# Designing a minibinder for a GCN5-related N-acetyltransferase

A binder for this GCN5-related N-acetyltransferase from Actinomycetes must cover a chemically mixed surface. The site combines an exposed strand, a helix bearing both acidic and aromatic side chains, and loops from either end of the chain. The problem is to bury its nonpolar parts while accommodating the charges and hydrogen-bonding groups among them. All structures and binding effects described here come from computation, not from experiment.

Target sequence: METLDRVVEPTEIVAGRYQLRPPSLRDVPDMMEMSRDADIALWNPLASGVDEEAARAWAERFADWDGGRSALFGVYEAVEGRLLGLVSLHRIDLHLSFGELGYRVAPWARGRGVATMAVGTVAEWAFGYLELTRLQLLHGVENVASCRVAEKCGFLHEGTTRSSYRYGDGELHDEHIHGRLIGDPAPAR

Starting design: LPKLDVLIFLIRKKGLIIFLFELYSEKGNIYYGHVEFPADMDPEAIERGKQAFFDAFYKKAQEKEAQ

Co-folded model of the target and the binder:
């Protein structure tokens, strides 16, 4: 039995000195600035070149997590901070007990372990609270940083899909598939 | 009895405060548990309920790890 309003609703997670919470209209300037970053343009093309109208529409759409179909967390340090990154759990299927993680880190927040902390936190929430069985993370094979984040969070490399996604350079790239199960051993700490 | 390391996440959503517990063993096993309270419940009652849940959960996880 699945009840989306009981399980996948806008949520805040406190993770040490970080807060993960739905982004809001207050984040629009940071979202627009992030959208001009070259790495985000390459690996997250739908998040590139975002103007104010598009950013506002996106914040409004995800205020209720798109009707519970996707969880979206902004990442913040303490009370009143810049947006450090975004982590999503999408393609949520409570019957198949499955979800897929996506993320991006703001250029001003790189090199601080934000991605690993945030992806790891959302994965633990998805396993521990949503009780999902399987989580998945895909990335272009050349996105070595994303590969390392997946590995640090305990996602095993399960395969490579050939020419499976068009990235921001306009080219189809191969992608790694990483998977993690609720019963898998804890990642090294 | 095996010692388990503890991690607690504070989770908030509409009308609820939730504590998610993760217990980690030396073997790499993870035990998950969570408890919910109305967000407007007396804070001292929340703390008592949280502690009662944790004590029972930790003991059960230790017993399972020892098997």
């Amino acid at each position: 039995m699945e009840t989306l309003d009981r399980v996948v609703e806008p949520t805040e997670i406190v993770a040490g000195r970080y807060q993960l919470r739905p982004p809001s209209l207050r984040d629009v300037p940071d979202m627009m600035e992030m959208s001009r970053d070259a790495d985000i343009a390459l690996w997250n093309p739908l998040a590139s070149g975002v103007d104010e109208e598009a950013a506002r529409a996106w914040a409004e759409r995800f205020a209720d997590w798109d009707g519970g179909r996707s969880a979206l967390f902004g990442v913040y340090e303490a009370v009143e901070g810049r947006l450090l990154g975004l982590v999503s759990l999408h393609r949520i299927d409570l019957h198949l007990s499955f979800g897929e993680l996506g993320y991006r880190v703001a250029p001003w927040a790189r090199g601080r372990g934000v991605a690993t902390m945030a992806v790891g936190t959302v994965a633990e929430w998805a396993f521990g609270y949503l009780e999902l069985t399987r989580l998945q993370l895909l990335h272009g094979v050349e996105n070595v940083a994303s590969c390392r984040v997946a590995e640090k969070c305990g996602f095993l490399h399960e395969g490579t899909t050939r020419s499976s996604y068009r990235y921001g350079d306009g080219e189809l790239h191969d992608e790694h598939i990483h998977g993690r199960l609720i019963g898998d051993p804890a990642p090294a700490r | 009895l095996p010692k388990l390391d503890v991690l607690i996440f504070l989770i908030r959503k509409k009308g609820l405060i939730i504590f998610l517990f993760e217990l980690y063993s030396e073997k790499g096993n993870i035990y998950y548990g969570h408890v919910e309270f109305p967000a407007d419940m007396d804070p001292e009652a929340i703390e008592r309920g949280k502690q009662a849940f944790f004590d029972a959960f930790y003991k059960k996880a230790q017993e399972k790890e020892a098997q």

The 67-residue binder presents three strands. The first pairs with the target's strand, through backbone hydrogen bonds from binder L10 and R12 to target V14 and E12. The second and third cover the target's helix from E124 to Y129 and reach its C-terminal tail. Each variant makes one replacement in the best design so far and is compared with that design.

## Around target Y129

K13G, in the binder's first strand, is predicted to weaken binding. The lysine forms a salt bridge with target E9 and a hydrogen bond to target Y129, whereas glycine only grazes target P10. Binder I11 picks up contacts with target T11 and W125, but these apparently cannot make up for the missing polar interactions. The lysine stays.

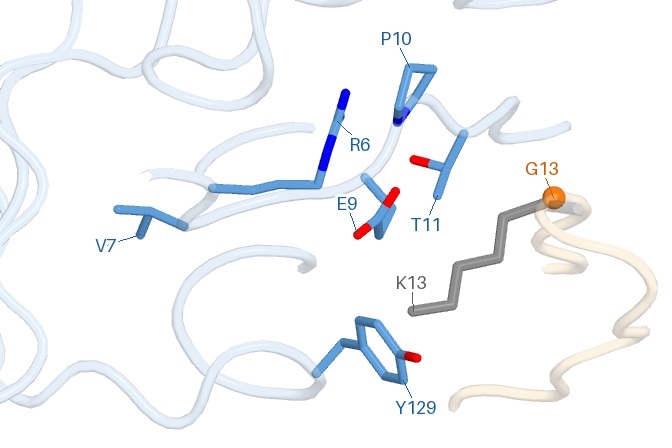
K13G near target E9, P10 and Y129, with the old side chain in gray, the new one in orange and target residues in blue. Here and below, any dashes link polar atoms that lie close in one sampled model; the discussion ignores those that don't recur across predictions.

For E36Y, in the third strand, the predicted effect is strongly negative. The glutamate accepts a hydrogen bond from target Y129; the tyrosine gives this up and rests against target L4. A carboxylate probably suits the Y129 hydroxyl better than a bulky ring does, although this exchange alone may not explain so large a loss. The starting design remains the best so far.

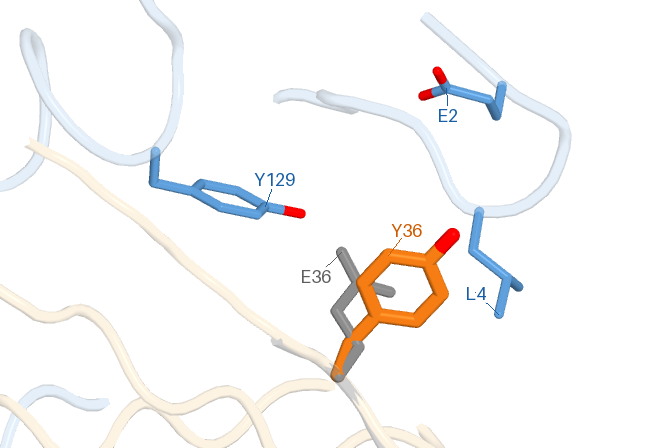
E36Y with target E2, L4 and Y129.

H34Y, on the same strand, brings a predicted gain. Histidine already lies against target Y129. Tyrosine keeps that contact and extends far enough to hydrogen-bond with target E131. Either the larger ring or its hydroxyl could be responsible, and this variant cannot distinguish them. It becomes the best design so far.

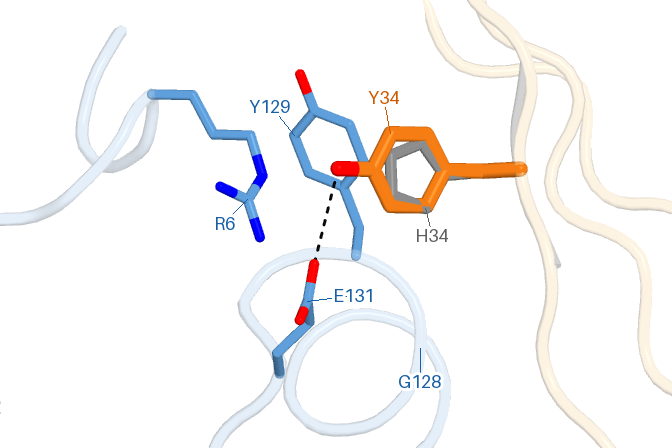
H34Y among target R6, G128, Y129 and E131.

## The helix face at target E124

The E22I variant is predicted to bind more tightly. In the binder's second strand, E22 places its negative charge beside that of target E124. Isoleucine still touches E124 but carries no charge, and neighboring binder Y24 now forms a hydrogen bond to that glutamate. Relief of repulsion is the likely cause, perhaps helped by the new bond. E22I is carried forward together with H34Y.

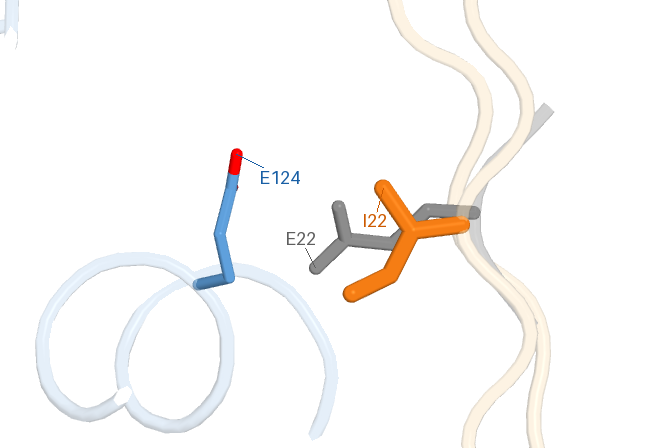
E22I beside target E124.

## The binder's N-terminus and first strand

L1E leaves predicted binding essentially unchanged. Neither leucine nor glutamate makes a lasting contact with the target from this terminal loop, so the added charge has no evident partner to attract or repel. The replacement is not kept.

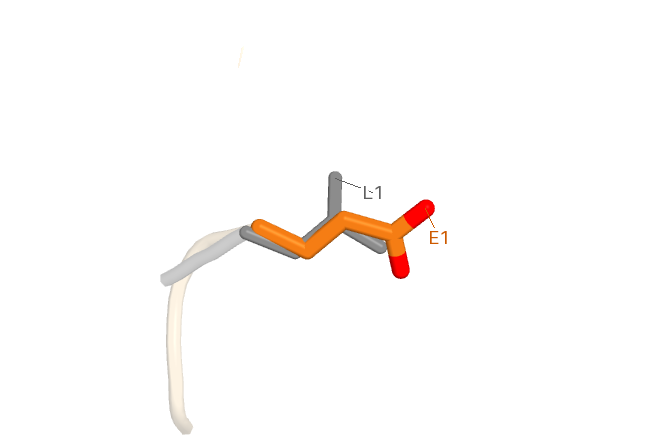
L1E, with no target residue close enough to be drawn.

The predicted effect of F9Q is neutral. In the first strand, the phenylalanine spans target I13, A15, T121 and E124. Glutamine retains the I13 contact and hydrogen-bonds to the backbone of T121, while binder I11 gains contact with target W125. The new interactions may offset the lost ring contacts, and F9 stays.

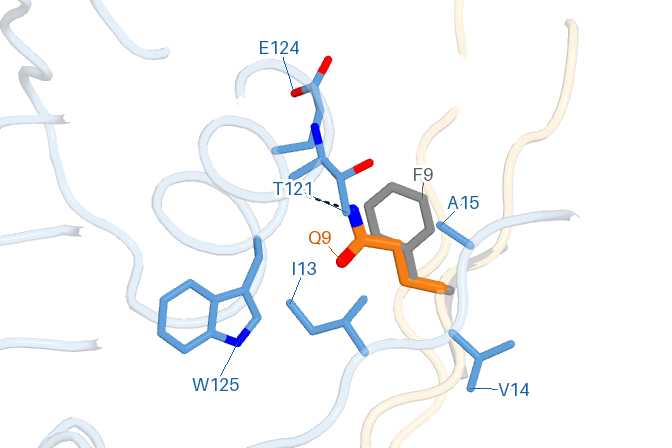
F9Q with target I13, A15, T121 and E124.

L10I yields neither a predicted gain nor a loss. Isoleucine gives up the leucine's side-chain contact with target V14 but preserves the backbone hydrogen bond to it. This suggests that the position contributes mainly through strand pairing, which either residue can provide. Leucine is retained.

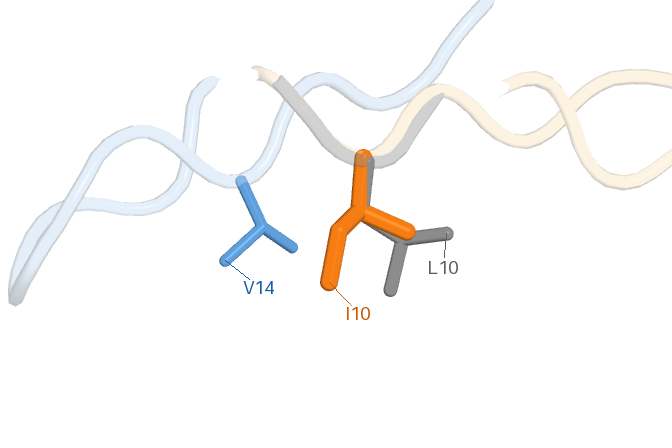
L10I opposite target V14.

With P2S, predicted binding is again much the same. Serine frees the backbone from the constraint of the proline ring, but neither residue steadily engages the target from this loop. The best design so far is unchanged.

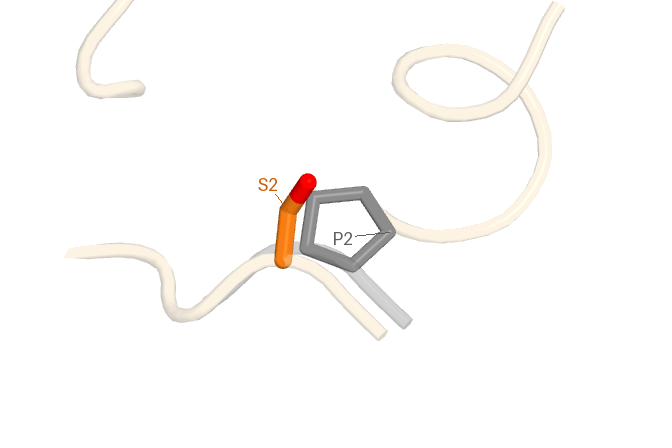
P2S, with no target residue near enough to be shown.

## The target's C-terminal tail

G28W, in the binder's third strand, makes no appreciable difference to predicted binding. Glycine forms a backbone hydrogen bond with target A186. Tryptophan preserves it and also lies along target P185, A186, P187 and A188. The contacts do not explain why this extra surface earns nothing, though a chain end may be too mobile to offer firm support. Glycine stays.

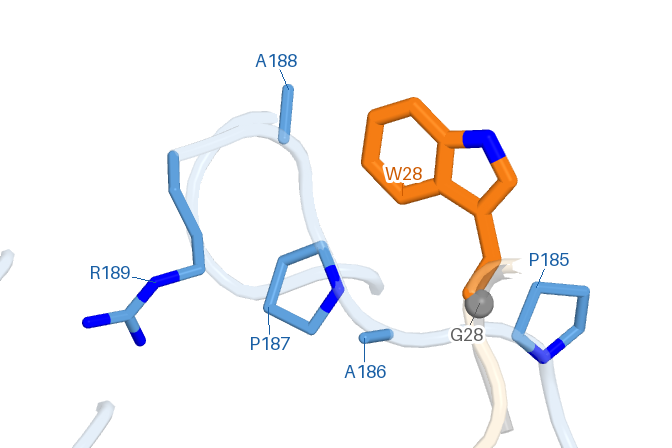
G28W alongside the target's tail, P185 to R189.

## The surface from target W125 to E131

Y34L is predicted to weaken binding. In the best design so far, binder Y34 lies against target Y129 and hydrogen-bonds to both R6 and E131 of the target. Leucine keeps only the Y129 contact. The change also spreads: binder E36 loses its hydrogen bond to Y129, K13 shifts its side-chain packing from Y129 to target E9, and I11 trades target I13 for W125. Nonpolar character alone seems insufficient here, and the tyrosine stays.

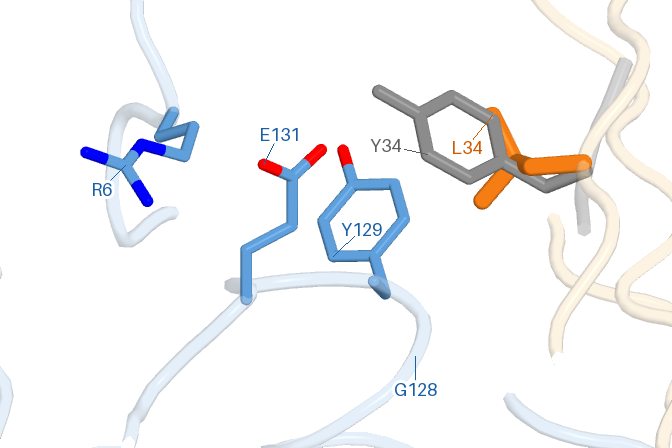
Y34L with target R6, G128, Y129 and E131.

The I11V variant is predicted to bind about as well as the best design so far. Valine, shorter by one carbon, keeps this first-strand position in contact with target I13 and also meets W125. Binder L20 gains contact with W125 too, while F9 loses contact with target E124. These small adjustments appear to balance, and I11 is retained.

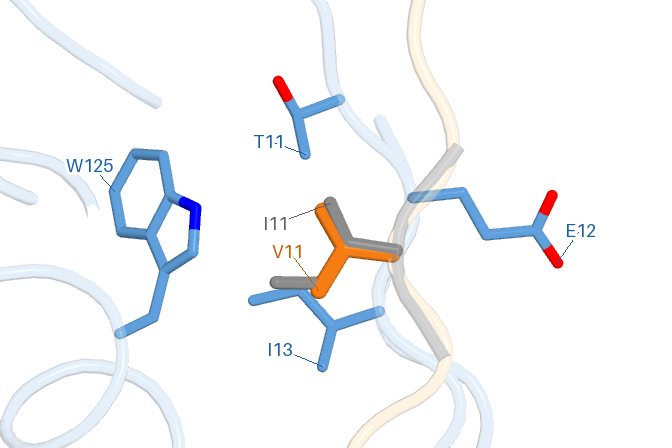
I11V near target T11, E12, I13 and W125.

Y34F has no clear effect on predicted binding. Removing the hydroxyl eliminates the hydrogen bonds to target R6 and E131, while the ring still rests against target Y129. Because the two residues differ only in that hydroxyl, the comparison suggests that the six-membered ring supplies most of the benefit of H34Y. With no improvement, Y34 remains.

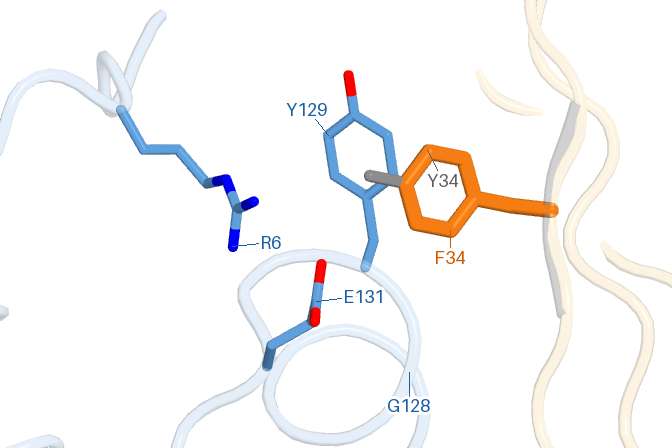
Y34F beside target R6, G128, Y129 and E131.

L20D, in the second strand, produces a predicted loss. Leucine covers target G128, where the absence of a side chain leaves the helix surface open to a nonpolar partner. Aspartate makes only glancing contact with target E124, W125, G128 and Y129. It probably fills the space poorly, and it brings a carboxylate, costly to strip of water, near an acidic residue. Leucine stays.

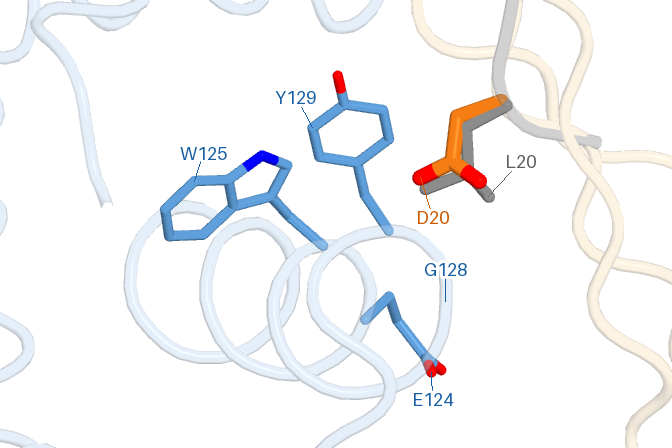
L20D facing target E124, W125, G128 and Y129.

For Y34Q, the predicted effect is negative. Glutamine touches target Y129 and hydrogen-bonds to the backbone of G128, but loses the bonds to R6 and E131. As with leucine, binder E36 no longer hydrogen-bonds to Y129, and the contacts of K13 and I11 rearrange. Phenylalanine causes no such disturbance, so an aromatic ring plausibly helps organize the group around Y129. The replacement is set aside.

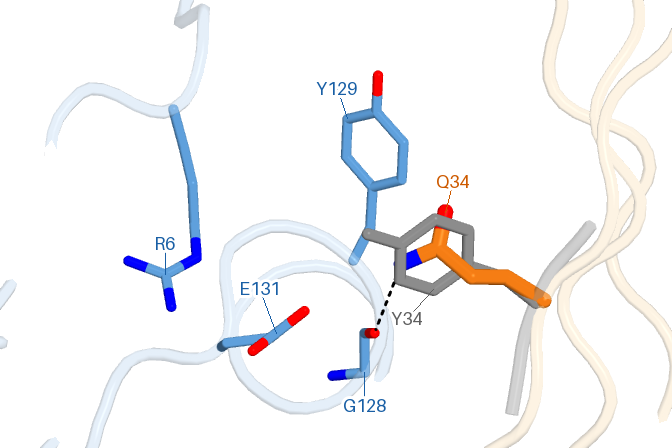
Y34Q among target R6, G128, Y129 and E131.

## The target's strand and adjoining loop

F9Y leaves predicted binding level. Tyrosine preserves the contacts with target I13, A15 and T121, drops the one with E124, and finds no hydrogen-bond partner on the target. Together with F9Q, this points to a fairly tolerant position. Phenylalanine is kept.

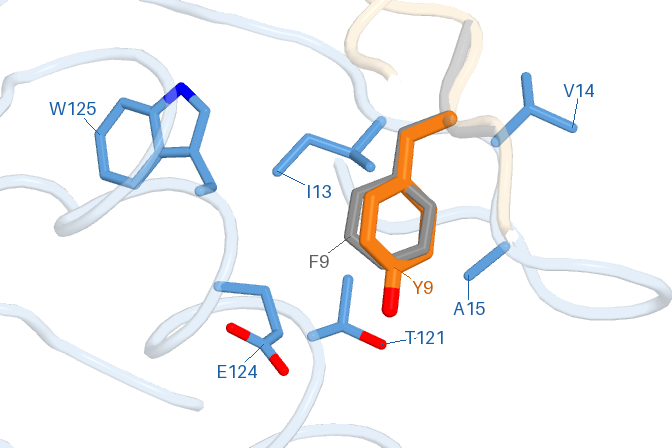
F9Y with target I13, A15, T121 and E124.

The K13D variant is predicted to bind more weakly. In the best design so far, the lysine lies against target T11 and Y129 and hydrogen-bonds to Y129. Aspartate keeps only the T11 contact and puts a negative charge near target E9. New contacts from binder I11 to target W125 and Y129 do not compensate. Since glycine also gives a predicted loss, the lysine's reach to Y129 probably matters, with repulsion a possible further penalty here. K13 stays.

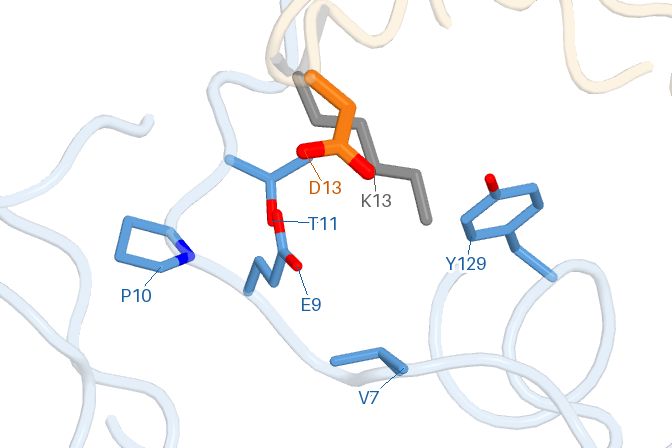
K13D near target E9, T11 and Y129.

## The design as a whole

The best design overall carries H34Y and E22I. It shows a large predicted gain over the starting design, and its interface is modelled with confidence.

Final design: LPKLDVLIFLIRKKGLIIFLFILYSEKGNIYYGYVEFPADMDPEAIERGKQAFFDAFYKKAQEKEAQ

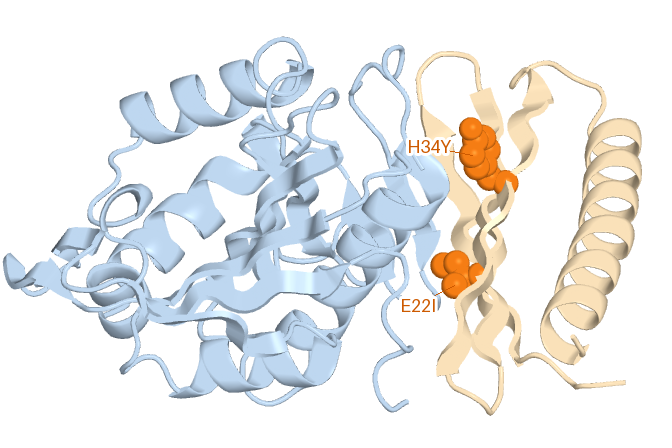
The final complex, with the target in pale blue, the binder in pale orange and the side chains that differ from the start as orange spheres.

The predictions favor a binder that surrounds target Y129 with a long, positive side chain at position 13, a six-membered aromatic ring at 34 and glutamate at 36. Along the helix, they favor nonpolar side chains: leucine at 20 over target G128, and isoleucine at 22 beside target E124, which takes hydrogen bonds from binder Y24 and Y32. Backbone pairing through binder positions 10, 12 and 28 completes the modelled interface, although R12, Y24 and Y32 are never themselves replaced.

Binder positions 1, 2, 9, 10, 11 and 28 tolerate the replacements tried without a predicted gain. The choices the predictions argue against are acidic residues at 13, 20 or 22, glycine at 13, leucine or glutamine at 34 and, most strongly, tyrosine at 36.